# Reviewing a minibinder for a Cardinium Pvc16 N-terminal domain-containing protein

This site on the Pvc16 N-terminal domain-containing protein from Cardinium poses a problem of mixed chemistry. Leucines, alanines and tyrosines form a broad, largely nonpolar surface, with lysine, arginine and glutamate side chains alongside. A binder has to cover the nonpolar parts closely while leaving those charges paired or exposed to water.

Target sequence: MLHHCTAVLLAELNRYIQAKLSIKEAAVVGAIVSNAAGEHKEAKPIRMRLVDIVPVELRSSPHEYVPQGDSFIVRKQPSAFSLYFLFSIAYKEVDLLKNLELLAYVAAFFQHKPYFDGCNTPILQQMGIENFSVELVRLTSTERSMLWSGLQLPYAPSLLYKVGLVFIEDTTMGTQIVSSFEILKR

Starting minibinder, 64 residues: RAFLDERDLEALLNSGFSEEEFFRLLPKAIVRVVSGGASDEEIREVVRTLARLFERFEERQERQ

The two are predicted to dock like this:
Amino acid sequence: MLHHCTAVLLAELNRYIQAKLSIKEAAVVGAIVSNAAGEHKEAKPIRMRLVDIVPVELRSSPHEYVPQGDSFIVRKQPSAFSLYFLFSIAYKEVDLLKNLELLAYVAAFFQHKPYFDGCNTPILQQMGIENFSVELVRLTSTERSMLWSGLQLPYAPSLLYKVGLVFIEDTTMGTQIVSSFEILKR
Amino acid sequence: RAFLDERDLEALLNSGFSEEEFFRLLPKAIVRVVSGGASDEEIREVVRTLARLFERFEERQERQ
């Protein structure tokens, strides 16, 4: 379910960077990989990692009643999530200039396209995604230290993005028709 | 004005700049330049500045 958002972001980011810098697979999912001892300083892909998932409640009621004739259709409210993606680069034993350039273009990409829906990203309709928005998370020094301590990794140059994801709920599977009398009893 | 002028860079190097400070500086520098509508050349110039700052930092550590 949530892997679709990751796949869309990764594909769109890589397409953007390829258009700007002619670099294929500028970003991949996973942890940072250092060069082996004795390897020369080459660029390494940006590492994209989902570091937190927070369910979001859009309304106080989980159900919606939609009139249909003299009855009502009961619909489940759309699901929403905040996803936190960390984009990081290796900085030791690498071509740091090129790796920093890649990271800068992550920021440029999300400035260019901070919002995704079925109009600007048609594949989302097939994935059951209504939309998602992307914004930079500005960390205080304390928050940054806590993040990296929780990951149990050495600090690395990085950007953290919050994704507000809204799914299209298919209410025909969870929908039931109730009479007006049944609704009033509840 | 440039995002980080030469005075700012000198102040960072002279203040005992640390690896952790570099990691805090990098997102700010990138975001500020990108939010200002920077051209590709302006982005590359900021990236060069950050890379040079880190090189100078490493050189100072090796001398100790």
């Amino acid at each position: 379910m949530l892997h679709h958002c990751t796949a869309v972001l990764l594909a769109e980011l890589n397409r953007y960077i390829q258009a700007k810098l002619s670099i294929k697979e500028a970003a991949v999912v996973g942890a940072i990989v250092s060069n082996a001892a004795g390897e020369h300083k080459e660029a390494k892909p940006i590492r994209m990692r989902l570091v937190d998932i927070v369910p979001v409640e859009l309304r106080s009621s989980p159900h919606e009643y939609v009139p249909q004739g003299d009855s009502f259709i009961v619909r489940k409210q759309p699901s929403a999530f905040s996803l936190y993606f960390l984009f990081s680069i290796a900085y030791k034993e690498v071509d740091l200039l090129k790796n920093l350039e890649l990271l800068a273009y992550v920021a440029a990409f999300f400035q260019h396209k901070p919002y995704f829906d079925g109009c600007n990203t048609p594949i989302l309709q097939q994935m059951g995604i209504e939309n998602f928005s992307v914004e930079l998370v500005r960390l205080t020094s304390t928050e940054r230290s806590m993040l990296w301590s929780g990951l149990q990794l050495p600090y690395a140059p990085s950007l953290l993005y919050k994704v507000g994801l809204v799914f299209i709920e298919d209410t025909t599977m969870g929908t039931q028709i109730v009479s007006s009398f049944e609704i009033l009893k509840r | 004005r440039a995002f980080l002028d030469e005075r700012d860079l000198e102040a960072l190097l002279n203040s005992g700049f640390s690896e952790e400070e570099f990691f805090r500086l990098l997102p700010k520098a990138i975001v500020r330049v990108v939010s200002g509508g920077a051209s590709d050349e302006e982005i590359r110039e900021v990236v060069r500045t950050l890379a040079r700052l880190f090189e100078r930092f490493e050189e100072r550590q090796e001398r100790q």

The binder meets the target through its second and third helices. On helix 2, Phe23, Leu26, Pro27, Ile30, Val31 and Val34 form a hydrophobic stripe. Helix 3, from Asp40 to Phe54, lies along the target helix that carries Leu96, Leu97, Leu100, Glu101 and Tyr105.

All structures here are computed, so every effect on binding is a prediction and not a measurement. Each variant is made from, and compared with, the best design so far, called the incumbent.

## I30Y

Binder Ile30, in helix 2, rests against target Leu103 and Ala104. With tyrosine in its place, the variant ranks lower, and the starting design remains the incumbent.

No reliable binding arrangement emerges, so the new contacts are unknown. A likely explanation is that the small target alanine lets the two helices approach closely, leaving too little room for an aromatic ring.

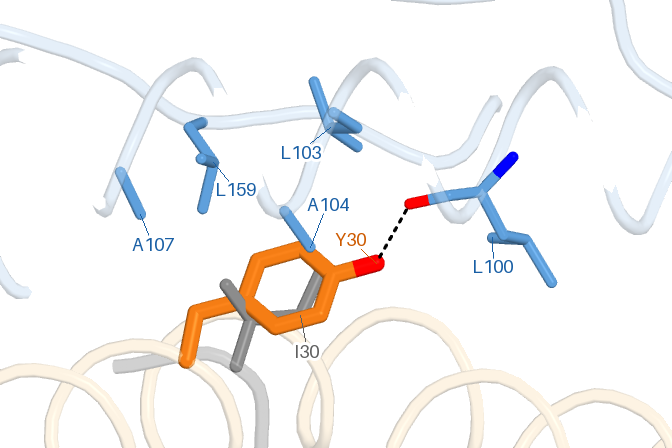
Binder change I30Y near target Leu103, Ala104 and Ala107, with the old side chain in gray, the new one in orange and target residues in blue. Here and below, any dashes link polar atoms that lie close in one sampled model; the text follows the consensus of the predictions, so the two can differ.

## A51Y

Binder Ala51, in helix 3, touches target Leu97 with its methyl side chain. Changing it to tyrosine is predicted to be advantageous, and this variant becomes the incumbent.

Tyr51 lies against both Leu96 and Leu97 of the target, probably covering nonpolar surface that alanine cannot reach. The gain comes despite losses elsewhere, including the hydrogen bond from binder Glu19 to target Tyr91 and the contact between binder Val47 and target Leu97.

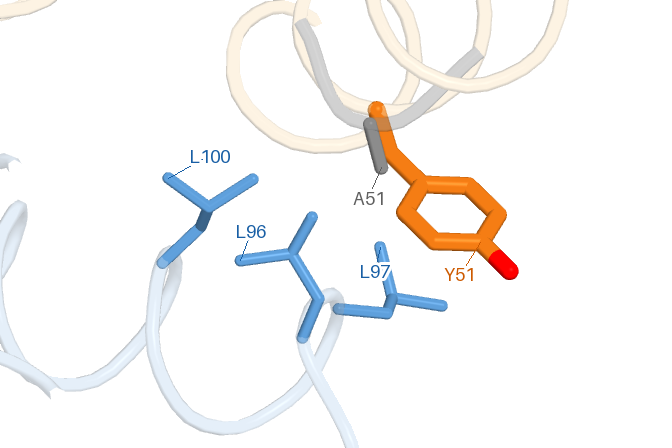
Binder change A51Y beside target Leu96, Leu97 and Leu100.

## Y51R

Arginine replaces the binder's new Tyr51, which covers target Leu96 and Leu97. The result is a poorer predicted binder, so tyrosine stays.

The variant cannot be placed on the target with confidence. Arginine has ample length, but a flexible chain ending in a charge is presumably a poor substitute for a ring against two leucines.

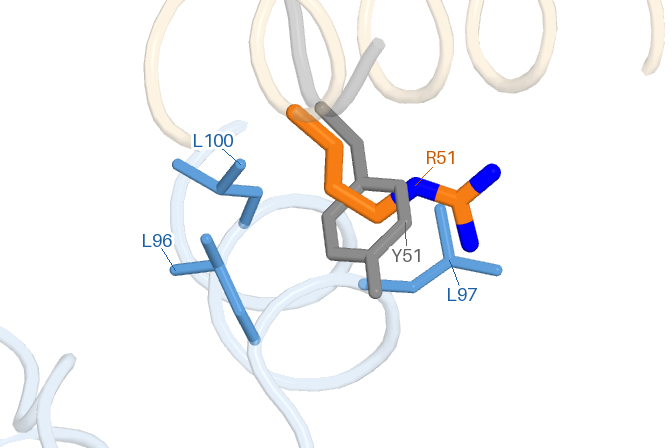
Binder change Y51R with target Leu96, Leu97 and Leu100.

## E19M

In the incumbent, Glu19 of binder helix 2 only grazes target Tyr91. A methionine here is predicted to be tolerated, with the ranking about the same, and the change is not kept.

Met19 finds no lasting partner. Elsewhere, binder Pro27 gains contact with target Leu159, while binder Arg44 loses its salt bridge to target Glu101. Position 19 seems too peripheral for added hydrophobicity to pay off.

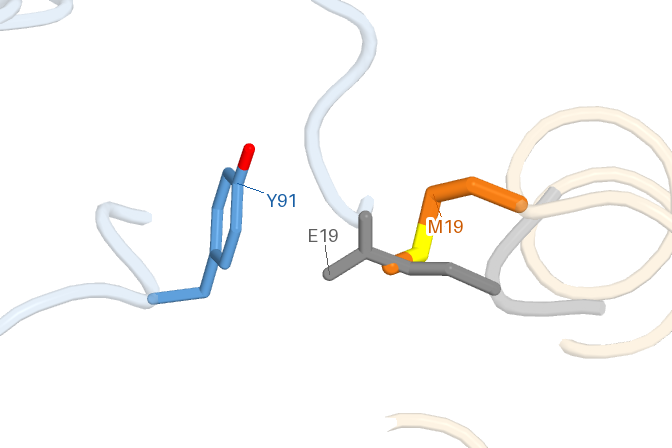
Binder change E19M next to target Tyr91.

## Y51I

This variant exchanges binder Tyr51, the partner of target Leu96 and Leu97, for isoleucine. It ranks far lower and is set aside.

Its modelled placement is too uncertain to read contacts from. Still, the outcome suggests that hydrophobicity alone is insufficient here. Isoleucine branches close to the backbone and lacks the reach and flat face of tyrosine.

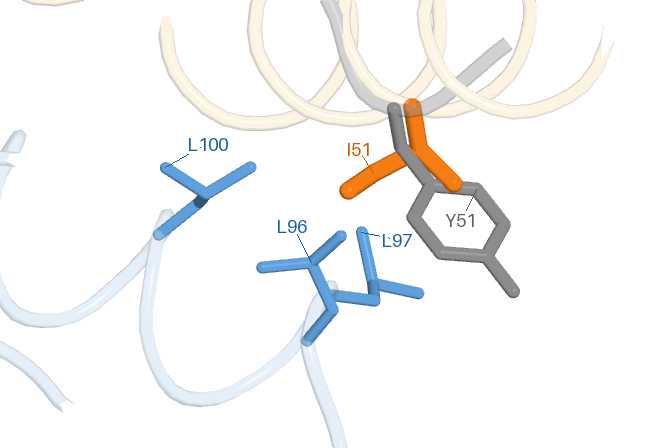
Binder change Y51I opposite target Leu96, Leu97 and Leu100.

## Y51V

Valine now takes the place of binder Tyr51 over target Leu96 and Leu97. The variant is predicted to bind more weakly, and the incumbent stands.

Again there is no trustworthy model of the complex. Valine branches like isoleucine and is smaller still, so it plausibly covers less of the leucine pair than the ring does.

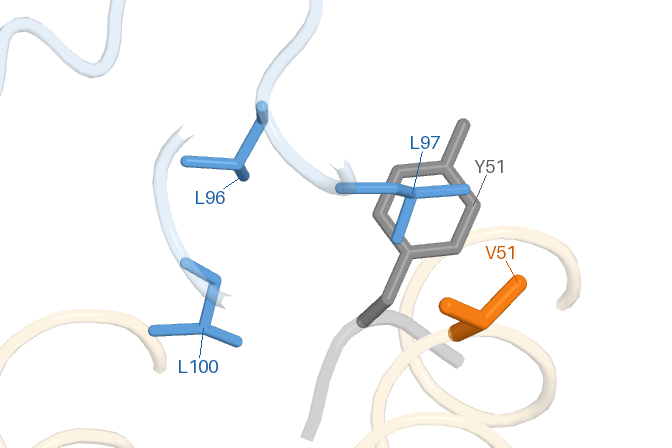
Binder change Y51V alongside target Leu96, Leu97 and Leu100.

## D40E

Asp40, in binder helix 3, forms a salt bridge with target Lys20 and both touches and hydrogen-bonds to target Tyr105. Lengthening it to glutamate is predicted to be damaging, so aspartate is retained.

Glu40 keeps the salt bridge and lies against target Lys20, but it no longer engages target Tyr105. Binder Pro27 gains contact with target Leu159. The extra methylene probably carries the carboxylate past the spot where it can serve both lysine and tyrosine, since hydrogen bonds demand more exact geometry than charge attraction does.

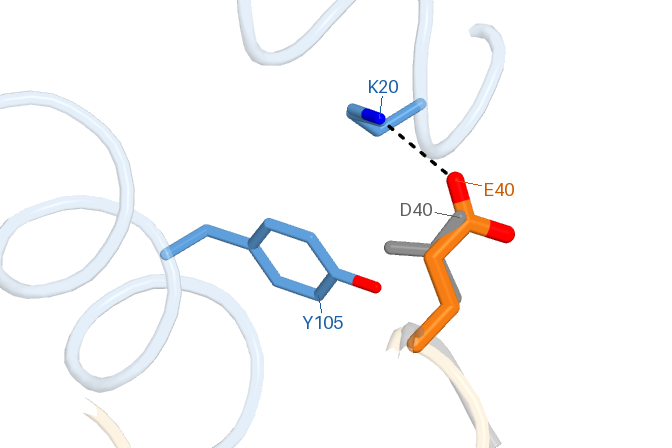
Binder change D40E with target Lys20 and Tyr105.

## F23R

Phe23, in binder helix 2, sits against target Tyr91 and Pro157 and has a backbone hydrogen bond with target Tyr155. Substituting arginine gives a far poorer predicted binder, which is discarded.

The prediction does not settle on a dependable complex. These aromatic and proline rings in the target's loops likely need a nonpolar partner, and burying a charge among them would be costly.

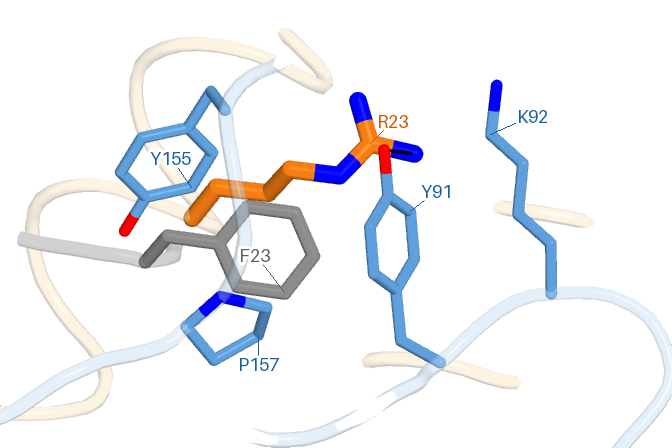
Binder change F23R among target Tyr91, Lys92, Tyr155 and Pro157.

## I30M+I43M

Two binder isoleucines become methionine: Ile30 in helix 2, which contacts target Ala104, and Ile43 in helix 3, which contacts target Tyr105. Together the changes are predicted to be severely damaging, and neither is carried forward.

The new contacts cannot be assigned reliably. Trading compact side chains for longer, flexible ones may loosen the fit of both helices at once, though this variant cannot show which change is responsible.

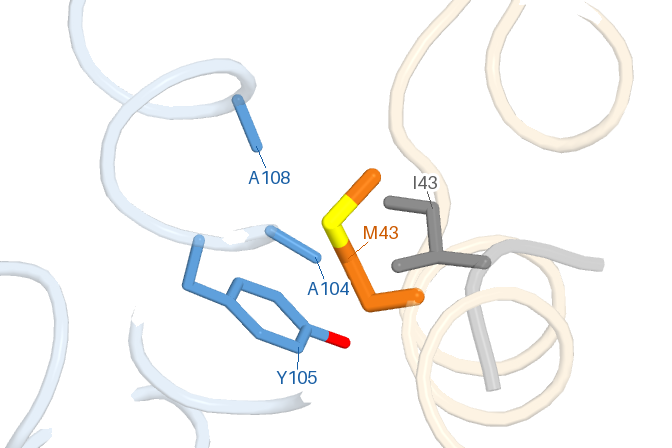
Binder change I43M near target Ala104, Tyr105 and Ala108, with the variant superimposed on the earlier design's pose.

## I43Q

Here binder Ile43, which leans on target Tyr105, changes alone to glutamine. The variant ranks far lower, leaving the incumbent in place.

No convincing docked structure results. A polar amide probably gives up its water here without finding replacement hydrogen bonds. Both variants at this position are consistent with a need for a compact, nonpolar side chain.

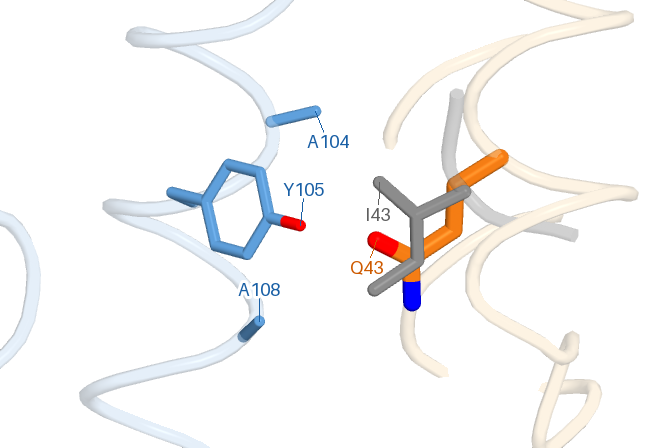
Binder change I43Q beside target Ala104, Tyr105 and Ala108.

## S35N+D40G

Binder Ser35 in helix 2, which just brushes target Gln111, becomes asparagine, while binder Asp40, the partner of target Lys20 and Tyr105, becomes glycine. Weaker binding is predicted, and both changes are dropped.

Asn35 only skims target Arg138, and Gly40 scarcely reaches target Ala108. The aspartate's interactions are gone, as is the salt bridge from binder Arg44 to target Glu101. Losing the carboxylate is a plausible cause, and glycine can also destabilize a helix, but the effects of the two changes are not separated.

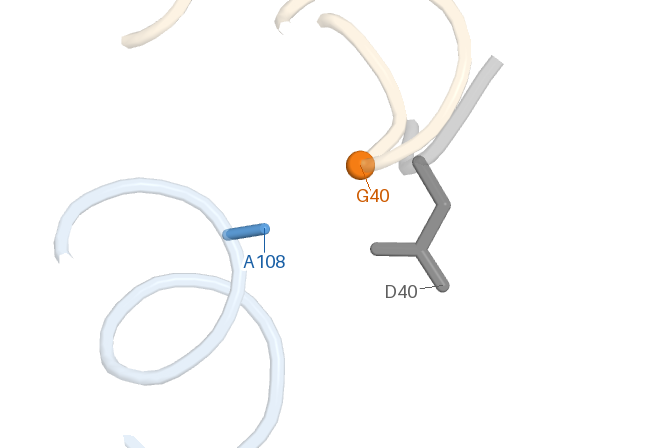
Binder change D40G near target Ala108, with the old binder superimposed on the new pose.

## V31L

Val31, in binder helix 2, contacts target Leu136. Enlarging it to leucine yields a variant that ranks lower, so valine stays.

Leu31 reaches target Arg138 as well as Leu136. Binder Leu26 switches from target Leu100 to Leu103, and binder Phe23 and Pro27 pick up target Ala156 and Leu159, respectively. Binder Asp40 loses its packing against target Tyr105. The larger side chain may shift how the binder is seated, so that the added contacts come with a poorer overall fit.

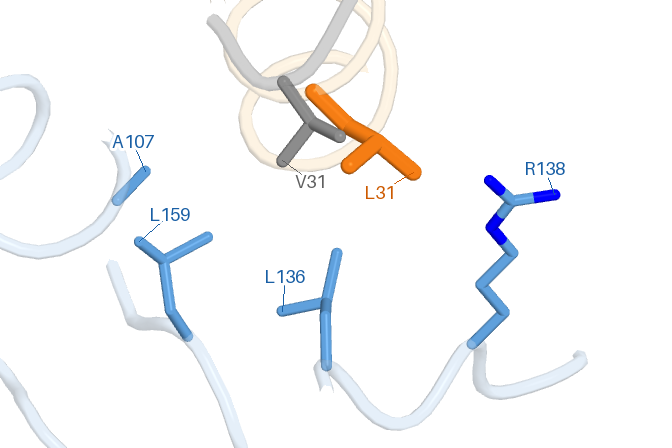
Binder change V31L with target Ala107, Leu136, Arg138 and Leu159.

## D5T

Asp5 lies in a binder loop and has no persistent contact with the target. With threonine there, the design is a better predicted binder and becomes the incumbent, now carrying D5T+A51Y.

Thr5 does not engage the target either, so the contacts do not explain the gain. An effect on the binder's own conformation or net charge is possible.

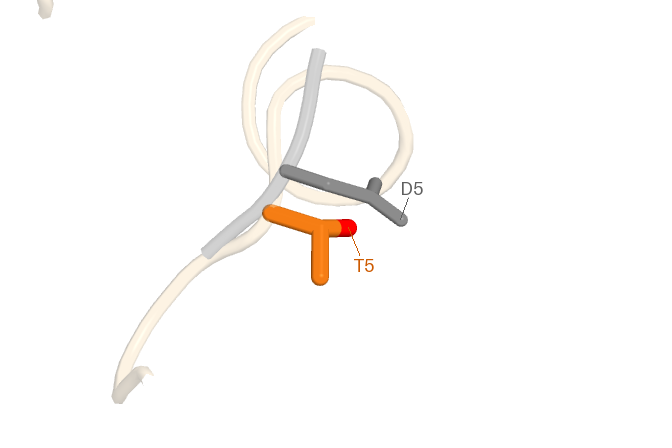
Binder change D5T, with no target residue close enough to be drawn.

## Y51V in the D5T background

With Thr5 in place, binder Tyr51 still rests on target Leu96 and Leu97, and it is again changed to valine. This variant is predicted to bind far more weakly, and tyrosine is kept.

This time the contacts can be read, and Val51 touches both target leucines. The identity of its partners therefore does not explain the loss. The ring probably covers them more fully, and valine's low preference for helices may add to the cost.

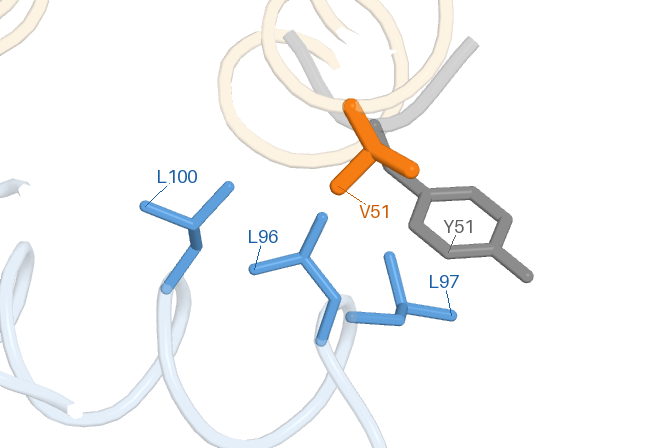
Binder change Y51V facing target Leu96, Leu97 and Leu100.

## F23L+P27V

Both changes fall in binder helix 2. Phe23, which contacts target Tyr91, Tyr155, Ala156 and Pro157, becomes leucine. Pro27, in only glancing contact with target Arg144, Ser158 and Leu159, becomes valine. The variant ranks higher, and both changes join the incumbent.

Leu23 keeps target Tyr91, Tyr155 and Pro157, while Val27 settles against target Leu103, Pro157 and Leu159. Binder Glu20 also gains contact with target Tyr155. Leucine preserves the nonpolar character that arginine lacks, and valine appears to fill a hydrophobic patch while restoring a backbone hydrogen-bond donor to the helix. The credit belongs to the pair, since neither change is tested alone.

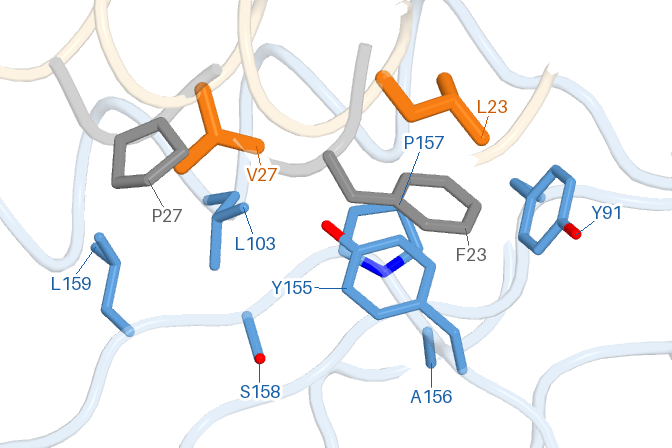
Binder changes F23L+P27V among target Tyr91, Leu103, Tyr155, Pro157 and Leu159.

## R24A

Arg24, in binder helix 2, lies against target Tyr155 and Arg144, bringing two positive charges together. Trimming it to alanine gives a design predicted to bind more tightly, which takes over as the incumbent.

Ala24 still touches target Arg144, which now forms a salt bridge with binder Glu20. The likely benefit is that a repulsion gives way to an attraction. The relief may be incomplete, because binder Lys28 now sits near the same arginine.

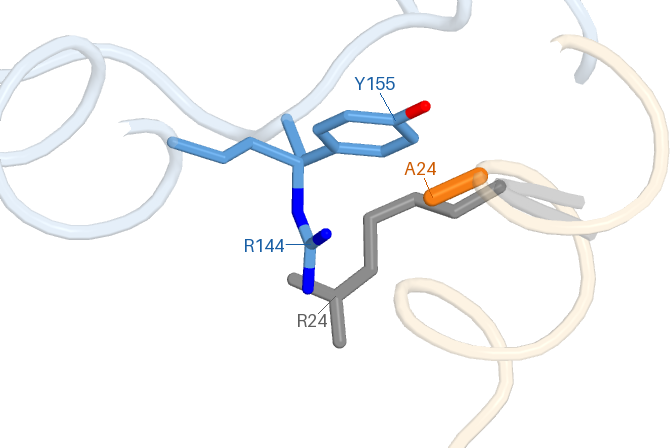
Binder change R24A next to target Arg144 and Tyr155.

## V47A

Val47, in binder helix 3, contacts target Leu100 and Glu101. Shortening it to alanine leaves the ranking essentially unchanged, and the incumbent keeps valine.

Ala47 holds the same partners. Binder Phe54 gains contact with target Tyr91, while binder Val27 loses target Leu103. The helices seem close enough here for a methyl group to suffice.

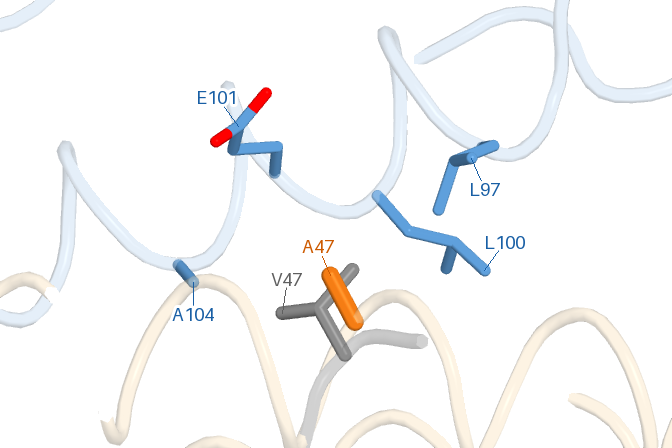
Binder change V47A with target Leu97, Leu100, Glu101 and Ala104.

## The resulting design

The best design overall carries D5T+F23L+R24A+P27V+A51Y. It ranks far higher than the starting design, and its interface is predicted with confidence.

Final sequence: RAFLTERDLEALLNSGFSEEEFLALLVKAIVRVVSGGASDEEIREVVRTLYRLFERFEERQERQ

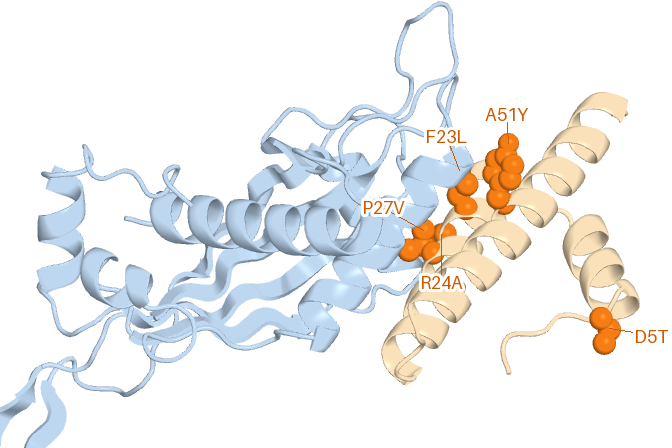
The whole final complex, with the target in pale blue, the binder in pale orange and the side chains that differ from the start as orange spheres.

## What this target wants from a binder

The predictions favor compact, nonpolar side chains through the middle of the interface. Binder Ile30 and Ile43 meet target Ala104 and Tyr105, and binder Val31 meets target Leu136. Tyrosine at 30, leucine at 31, glutamine at 43 and paired methionines at 30 and 43 are all disfavored, whereas position 47 accepts valine or alanine. Binder Leu23 and Val27 are favored together against the patch around target Pro157, and arginine at 23 is best avoided.

Over target Leu96 and Leu97, the modelled preference is for a broader side chain. Tyrosine at binder position 51 outranks alanine, arginine, isoleucine and valine, though other aromatics are untested.

Among the polar positions, the predictions favor aspartate at binder position 40, where it reaches both Lys20 and Tyr105 of the target and even glutamate fares worse. Near target Arg144, they favor a small, neutral residue over arginine at binder position 24, with binder Glu20 supplying the opposite charge. Away from the interface, threonine is preferred to aspartate at binder position 5, for reasons the contacts do not reveal.